# Side-chain changes in a minibinder against an Imm52 family immunity protein

The target is an Imm52 family immunity protein from Burkholderia gladioli.

Target sequence: MRRERADESIASLAIWGGQVNQEFGASIEVLACGGDFPDTVTIEVRGAFVDAKKDAVVAIVTRAALEFMPTAISATPKGYEEQQAFDDRPGAGWMLYLPVELTEQQIPEAQELIPVLSPDGEWRLGTIIVSVEDEPFSVDNEAHLMAAHDIEVRLISMDLLPLLAEI

Starting binder: NSSSSSYKVKVVFPEDDSEDYEEEVLEAFLALLEEMFKYGLKSLEFDIDEGTAIFEFSSREDAEKFLELIRKKFPDVKAELIDN

The predicted pose of the binder on its target:
Amino acid sequence: MRRERADESIASLAIWGGQVNQEFGASIEVLACGGDFPDTVTIEVRGAFVDAKKDAVVAIVTRAALEFMPTAISATPKGYEEQQAFDDRPGAGWMLYLPVELTEQQIPEAQELIPVLSPDGEWRLGTIIVSVEDEPFSVDNEAHLMAAHDIEVRLISMDLLPLLAEI
Amino acid sequence: NSSSSSYKVKVVFPEDDSEDYEEEVLEAFLALLEEMFKYGLKSLEFDIDEGTAIFEFSSREDAEKFLELIRKKFPDVKAELIDN
């Protein structure tokens, strides 16, 4: 059964502890939110279900895109931000949402492009760019890192990856 | 332990033995996320394995309004304001 302390103190340290990889879930960073929201909203998701299920992460990113109207959403295991190709911009990680329409011809490096539509389906709000389709993204997997980096390079070449300082 | 004018609502989703538990928790969480747009959210944590979420607001008024909404719309969910 779970500890009565519920890991509150351990959870705050474990986010930076890095060496214990069983605490990994998805960290979803919602950047440059609209309206009265803070500039950044962080959604920390834990649990093996989320690690194993792309669809759960897509659902959370889609909802956040609709509710916060952000400049970007980065959904990735903790630790990827230290291995991004460009440390002054959002990382592709597992999934990156941008408020732009994208086609496979524009970014062939993406394993999947998921359109995000308005609630009534009448407008396209943006695109979720998925780096790894067949399994959860792992920062310990060199092929996954390369896939994410290839996406970041492509987006830079298209001038679509904003500087964090300008968000 | 309150750090700087943060107001947290802790939510505990009902436990059950179903094979669909984690999917049900996710759906309930997404329904809550949709509602919280109106309340000036600062951050949140979601633990799908434990079936818990902590919603952080920058004002007590928003946290109390959110708490009231949860109790009305999601009566099977346990929710409490965490005073820090």

All structures here are computed rather than measured, as is every judgment of whether a swap strengthens, weakens or preserves binding.

## 1. Asp47→Gln

With Asp47→Gln, predicted binding suffers greatly. Asp47, on the binder's second strand, grazes target Arg46, and the variant has no reliable placement on the target. Removing a negative charge beside arginine may contribute, although so light a contact hardly explains so large a loss. The starting binder remains the working design.

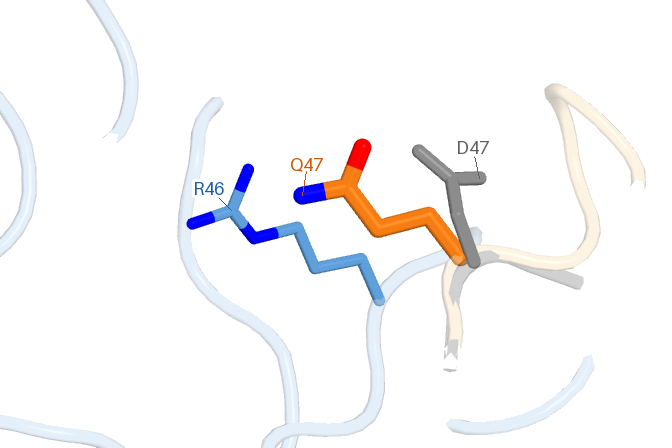
Asp47→Gln near target Arg46, overlaid on the earlier pose, with the old side chain gray, the new one orange and the target blue. Each close-up shows one of several predicted models, with close polar atoms joined by dashes; the text follows the consensus of the predictions, so the two can differ.

## 2. Leu26→Val, Leu33→Ile and Glu50→Ile

Modelled binding for this variant seems far weaker than for the working design. In the binder's first helix, Leu26 rests against target Phe49, Ala56 and Ile60, and Leu33 against Arg63. Loop residue Glu50 lies near the like charge of target Asp7.

The variant cannot be placed with confidence. Valine shortens the reach at position 26, and both helix replacements branch close to the backbone, which helices tolerate less well. These costs may outweigh any relief of repulsion. All three swaps are dropped.

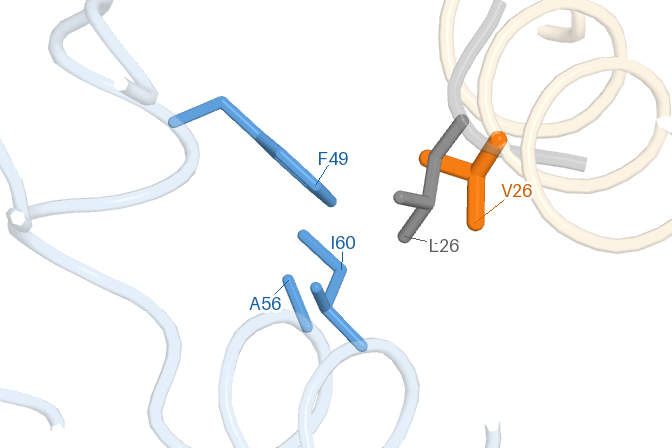
Leu26→Val overlaid on the earlier pose, with target Phe49, Ala56 and Ile60.

## 3. Leu41→Thr

Leu41→Thr is a predicted gain for binding. On the second strand, leucine only brushes target Pro38, Val41 and Phe68, and the smaller threonine keeps the light touches on Pro38 and Val41. Meanwhile, binder Phe37 settles against target Phe68, and binder Lys42 forms a backbone hydrogen bond with target Thr42. The benefit therefore seems to come through neighbouring residues. Thr41 enters the working design.

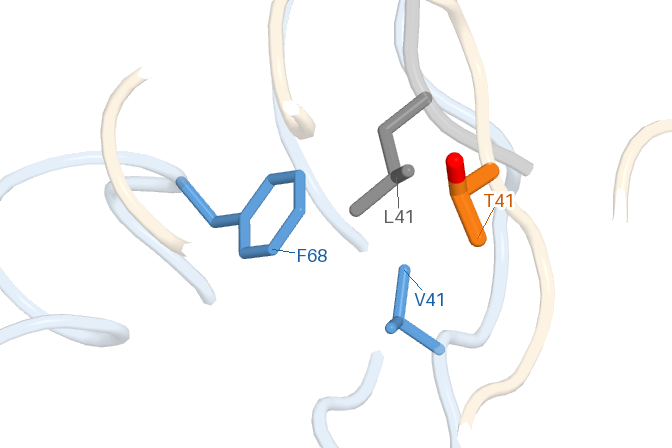
Leu41→Thr with target Val41 and Phe68.

## 4. Leu44→Ile and Phe46→Leu

Together, Leu44→Ile and Phe46→Leu improve computed binding. Both sit where the binder's second strand pairs with a target strand. Ile44 keeps the backbone hydrogen bonds to target Thr42 and Glu44 and still leans on Ile43. Leu46 keeps those to target Glu44 and Arg46 and adds contact with Val45, as does binder Ile48.

Isoleucine suits strands, and replacing the phenyl ring may let the paired strands fit more closely, though the two effects cannot be separated. Both swaps are kept.

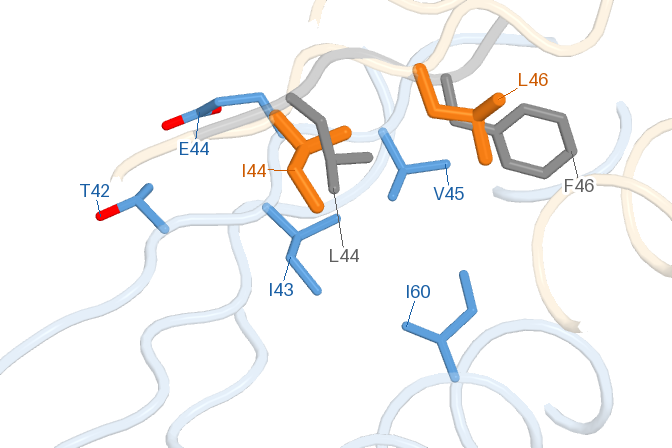
Leu44→Ile and Phe46→Leu with target Thr42, Ile43, Glu44, Val45 and Ile60.

## 5. Phe37→Lys, Lys38→His and Tyr39→Phe

With these three loop swaps, predicted binding improves. Binder Phe37 lies against the target's own Phe37 and Glu67, whereas lysine retains only Glu67, whose charge it complements. His38 gives up a faint contact with target Phe37, and Phe39 gains one with Pro38. Elsewhere, binder Leu33 reaches target Ile43, while binder Asp47 loses a salt bridge with Arg46.

Better charge matching and helix packing may underlie the gain, but no single swap can be credited. All three are carried forward.

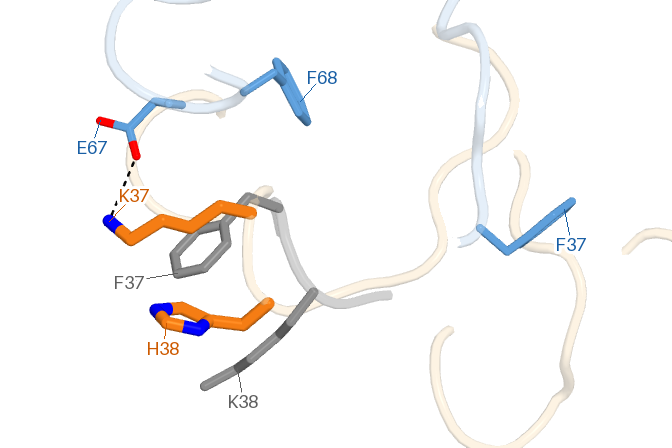
Phe37→Lys and Lys38→His with target Phe37, Glu67 and Phe68.

## 6. Phe29→Lys, Glu34→Met and Ser43→Ala

Computed binding for this variant appears far below that of the working design. In the binder's helix, Phe29 covers target Ile60, and Glu34 lies against Glu67 despite their shared charge. On the strand, Ser43 meets target Thr42.

No dependable pose emerges for the variant. Putting charged lysine against hydrophobic Ile60 is a plausible cause, although the other swaps may contribute. The set is discarded.

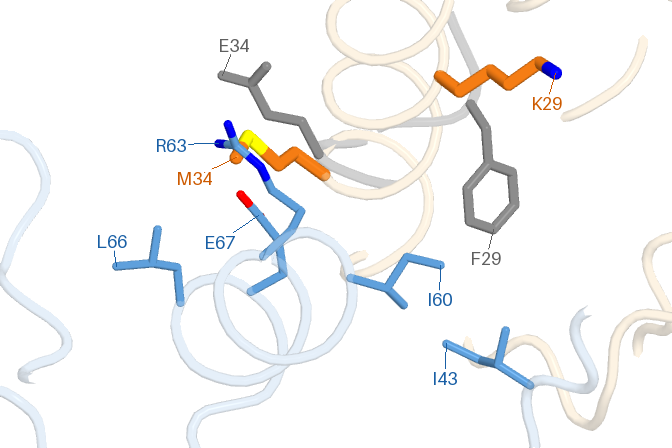
Glu34→Met and Phe29→Lys overlaid on the earlier pose, with target Ile43, Ile60, Arg63, Leu66 and Glu67.

## 7. Glu34→Trp and Ile44→Tyr

Glu34→Trp with Ile44→Tyr is a large predicted loss for binding. Trp34 touches target Arg63 as well as Glu67, and Tyr44 adds Val41 to the Ile43 contact while keeping its backbone hydrogen bonds. However, the binder shifts. Its Phe29 moves from target Ile60 to Ile43, its Leu30 leaves Ala59, and its Leu33 leaves Arg63.

The larger rings seem to win local contacts at the cost of displacing the helix. Neither swap is retained.

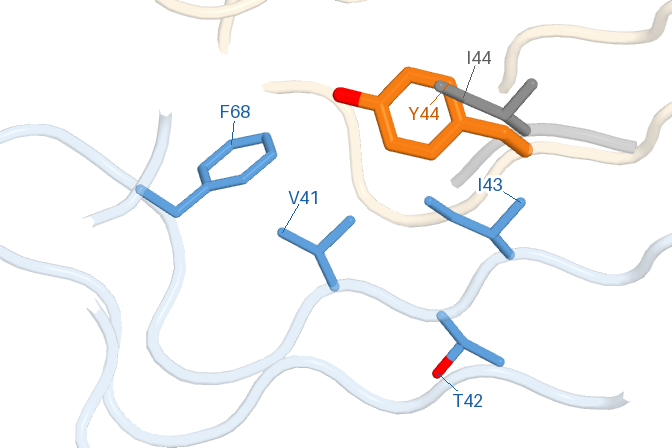
Ile44→Tyr with target Val41, Thr42, Ile43 and Phe68.

## 8. Gly40→Ser, Thr41→Leu and Asp83→Glu

These swaps together strengthen modelled binding. Loop residue Ser40 loses glycine's faint contacts with target Phe37 and Pro38, and position 83 has no lasting target contact before or after. The restored Leu41 now sits firmly against target Val41 and Phe68, and binder Leu26 gains contact with Phe49.

Leucine makes only light contacts here before step 3, so its value may depend on the surrounding loop and strand, which have since changed. Its contribution is not isolated. All three swaps join the working design.

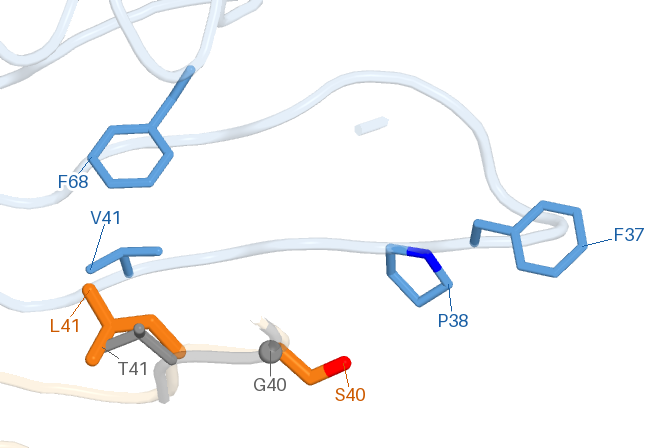
Thr41→Leu and Gly40→Ser with target Phe37, Pro38, Val41 and Phe68.

## 9. Phe29→Met, Glu34→Ala and Lys37→Leu

With this combination, predicted binding suffers severely. In the working design, Phe29 covers target Ile60, Glu34 now forms a salt bridge with Arg63, and Lys37 lightly meets Glu67. The variant has no trustworthy pose. It removes an aromatic ring and two charges that complement the target, any of which could matter. The swaps are rejected.

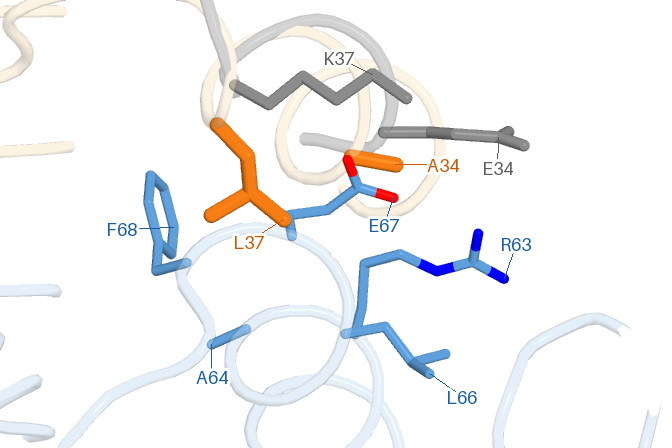
Lys37→Leu and Glu34→Ala overlaid on the earlier pose, with target Arg63, Ala64, Leu66, Glu67 and Phe68.

## 10. Glu35→Asp and Ile82→Leu

Predicted binding for this variant seems about level with the working design. In the helix, Glu35 has no persistent target contact, and aspartate only skims target Glu67. Position 82, on the fourth strand, stays out of contact. Binder Leu41 loses target Phe68 without evident cost. These conservative, peripheral swaps are not adopted.

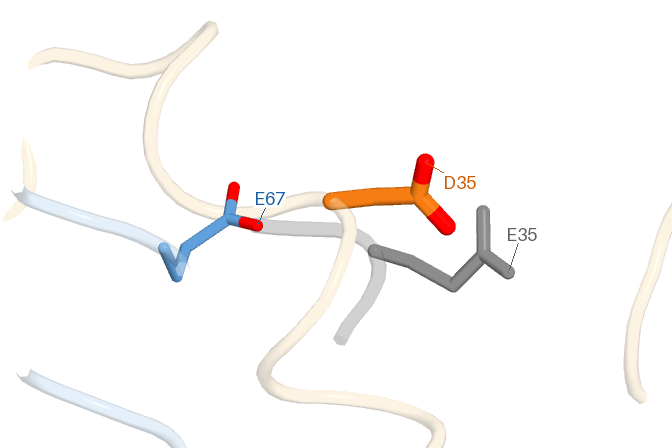
Glu35→Asp with target Glu67.

## 11. Lys10→Phe, Leu67→Ala and Ile82→Leu

This trio is roughly binding-neutral in the prediction. The positions lie on the binder's first strand, second helix and fourth strand, respectively. None maintains contact with the target before or after, which probably explains the tolerance. The working design is unchanged.

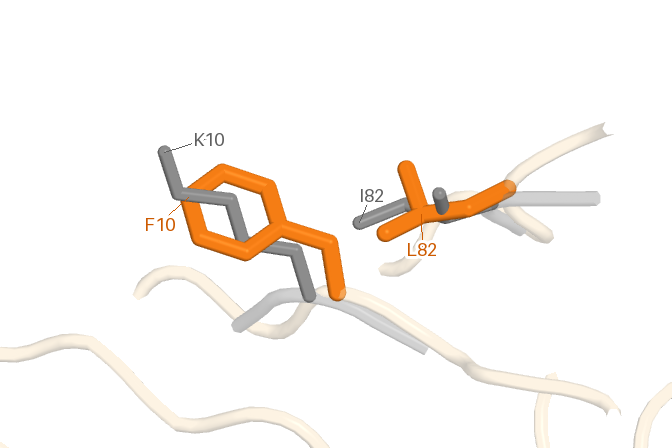
Ile82→Leu and Lys10→Phe, with no target residue close enough to be drawn.

## 12. Met36→Val

Met36→Val has little effect on computed binding. From the end of the first helix, methionine rests on target Phe68, which the shorter valine scarcely reaches. Binder Leu26 also loses target Phe49. Neither contact appears essential, but with no gain, Met36 stays.

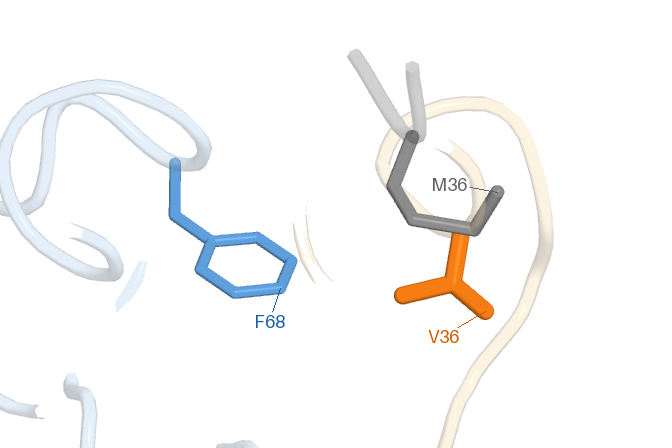
Met36→Val with target Phe68.

## 13. Glu34→Ile

With Glu34→Ile, modelled binding suffers. Isoleucine lies against target Arg63 and Glu67 and removes the repulsion from Glu67, but cannot form the salt bridge with Arg63. Binder Leu26 also loses target Phe49, and binder Leu41 loses Phe68.

Each of those secondary losses is tolerated in other steps, so the missing salt bridge is the likelier cause, perhaps compounded by isoleucine's poorer fit in a helix. Glu34 is retained.

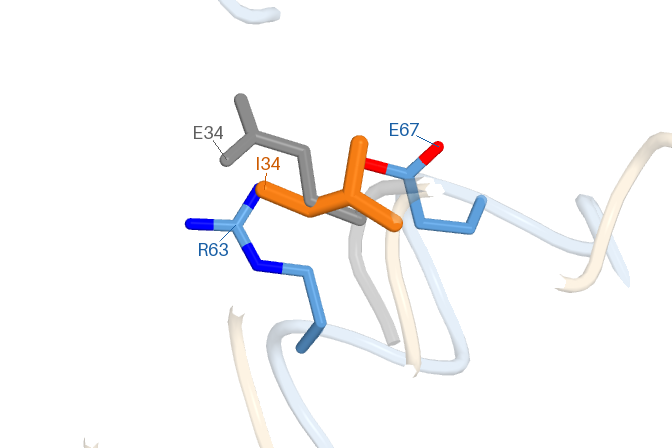
Glu34→Ile with target Arg63 and Glu67.

## 14. Lys10→Phe

Predicted binding for Lys10→Phe alone seems about the same as for the working design. Lysine on the first strand has no lasting partner on the target, whereas phenylalanine here meets target Leu13. The pose shifts, and binder Leu26 loses target Phe49. The new hydrophobic contact, absent in step 11, brings no evident benefit, and the swap is left out.

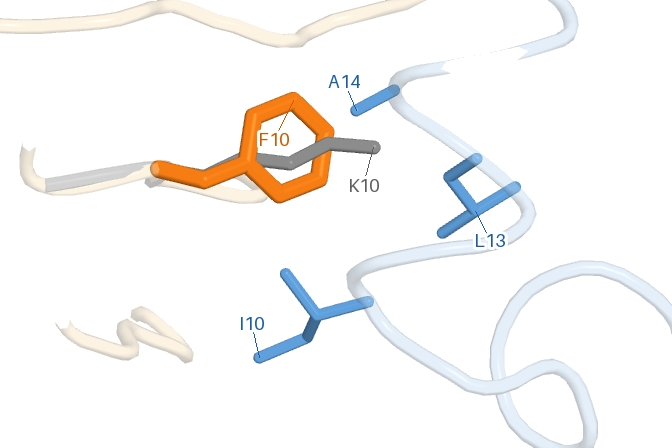
Lys10→Phe with target Ile10, Leu13 and Ala14, the old binder overlaid on the new pose.

## 15. Leu30→Ile, Leu41→Met and Ile48→Leu

These swaps are together a predicted loss for binding. In the helix, Ile30 preserves leucine's contacts with target Ala59, Ile60 and Arg63. On the strand, Met41 keeps target Val41 but loses Phe68. In the following loop, Leu48 keeps Val45 and the backbone hydrogen bond to Arg46 but loses Phe49.

Binder Glu23 and Leu26 also leave target Phe49, and binder Leu33 leaves Ile43. The accumulated loss of packing suggests that shape matters even among similar hydrophobic residues. None of the swaps is kept.

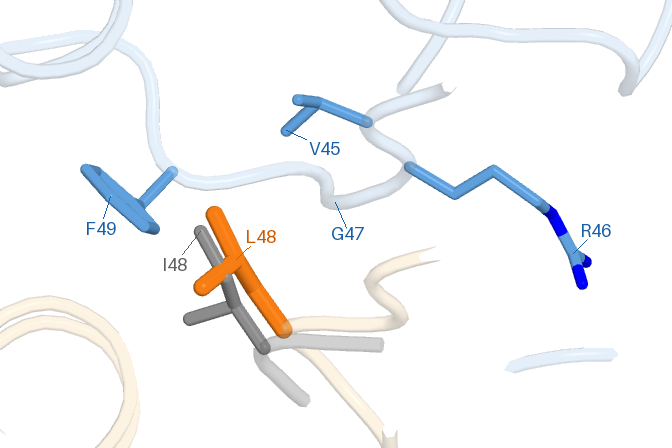
Ile48→Leu with target Val45, Arg46, Gly47 and Phe49.

## 16. What the target wants from a binder

The best design is the one from step 8, with a confidently modelled interface and far better predicted binding than the start. It carries Phe37→Lys, Lys38→His, Tyr39→Phe, Gly40→Ser, Leu44→Ile, Phe46→Leu and Asp83→Glu.

Final binder: NSSSSSYKVKVVFPEDDSEDYEEEVLEAFLALLEEMKHFSLKSIELDIDEGTAIFEFSSREDAEKFLELIRKKFPDVKAELIEN

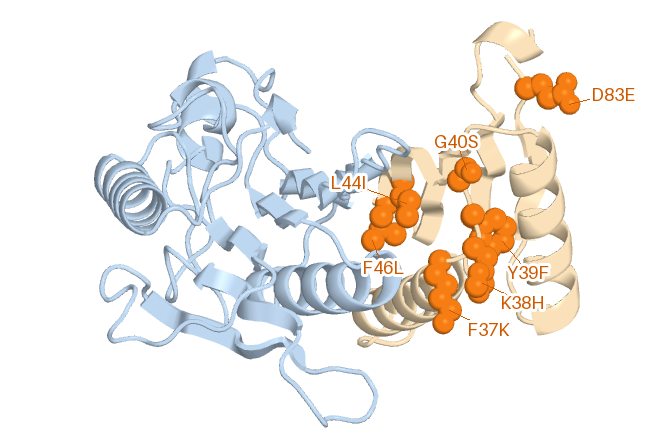
The final complex, with the target pale blue, the binder pale orange and side chains that differ from the start as orange spheres.

The predictions favor a binder that pairs a strand with the target and lays a helix alongside. Binder Lys42, Ile44, Leu46 and Ile48 make backbone hydrogen bonds along target Thr42, Glu44 and Arg46. Medium-sized aliphatic side chains suit positions 44, 46 and 48, near target Ile43, Val45 and Phe49. Leu41 fits against target Val41 and Phe68 in the final setting, although threonine is preferred in the starting one.

On the helix, the favored face is hydrophobic, with Leu26, Phe29 and Leu30 around target Ile60, and Leu33 against Ile43, Arg63 and Phe68. Complementary charges border it: binder Glu34 pairs with target Arg63, Lys37 lies near Glu67, and Glu45 and Asp47 flank Arg46.

The predictions argue against removing the acid at position 34 or 47. Less certainly, because these swaps come in groups, they disfavor replacing Phe29, putting valine or isoleucine in place of the helix's contacting leucines, and adding bulky rings at 34 and 44. Binder positions 10, 35, 36, 67 and 82 tolerate the swaps tried but offer no predicted gain.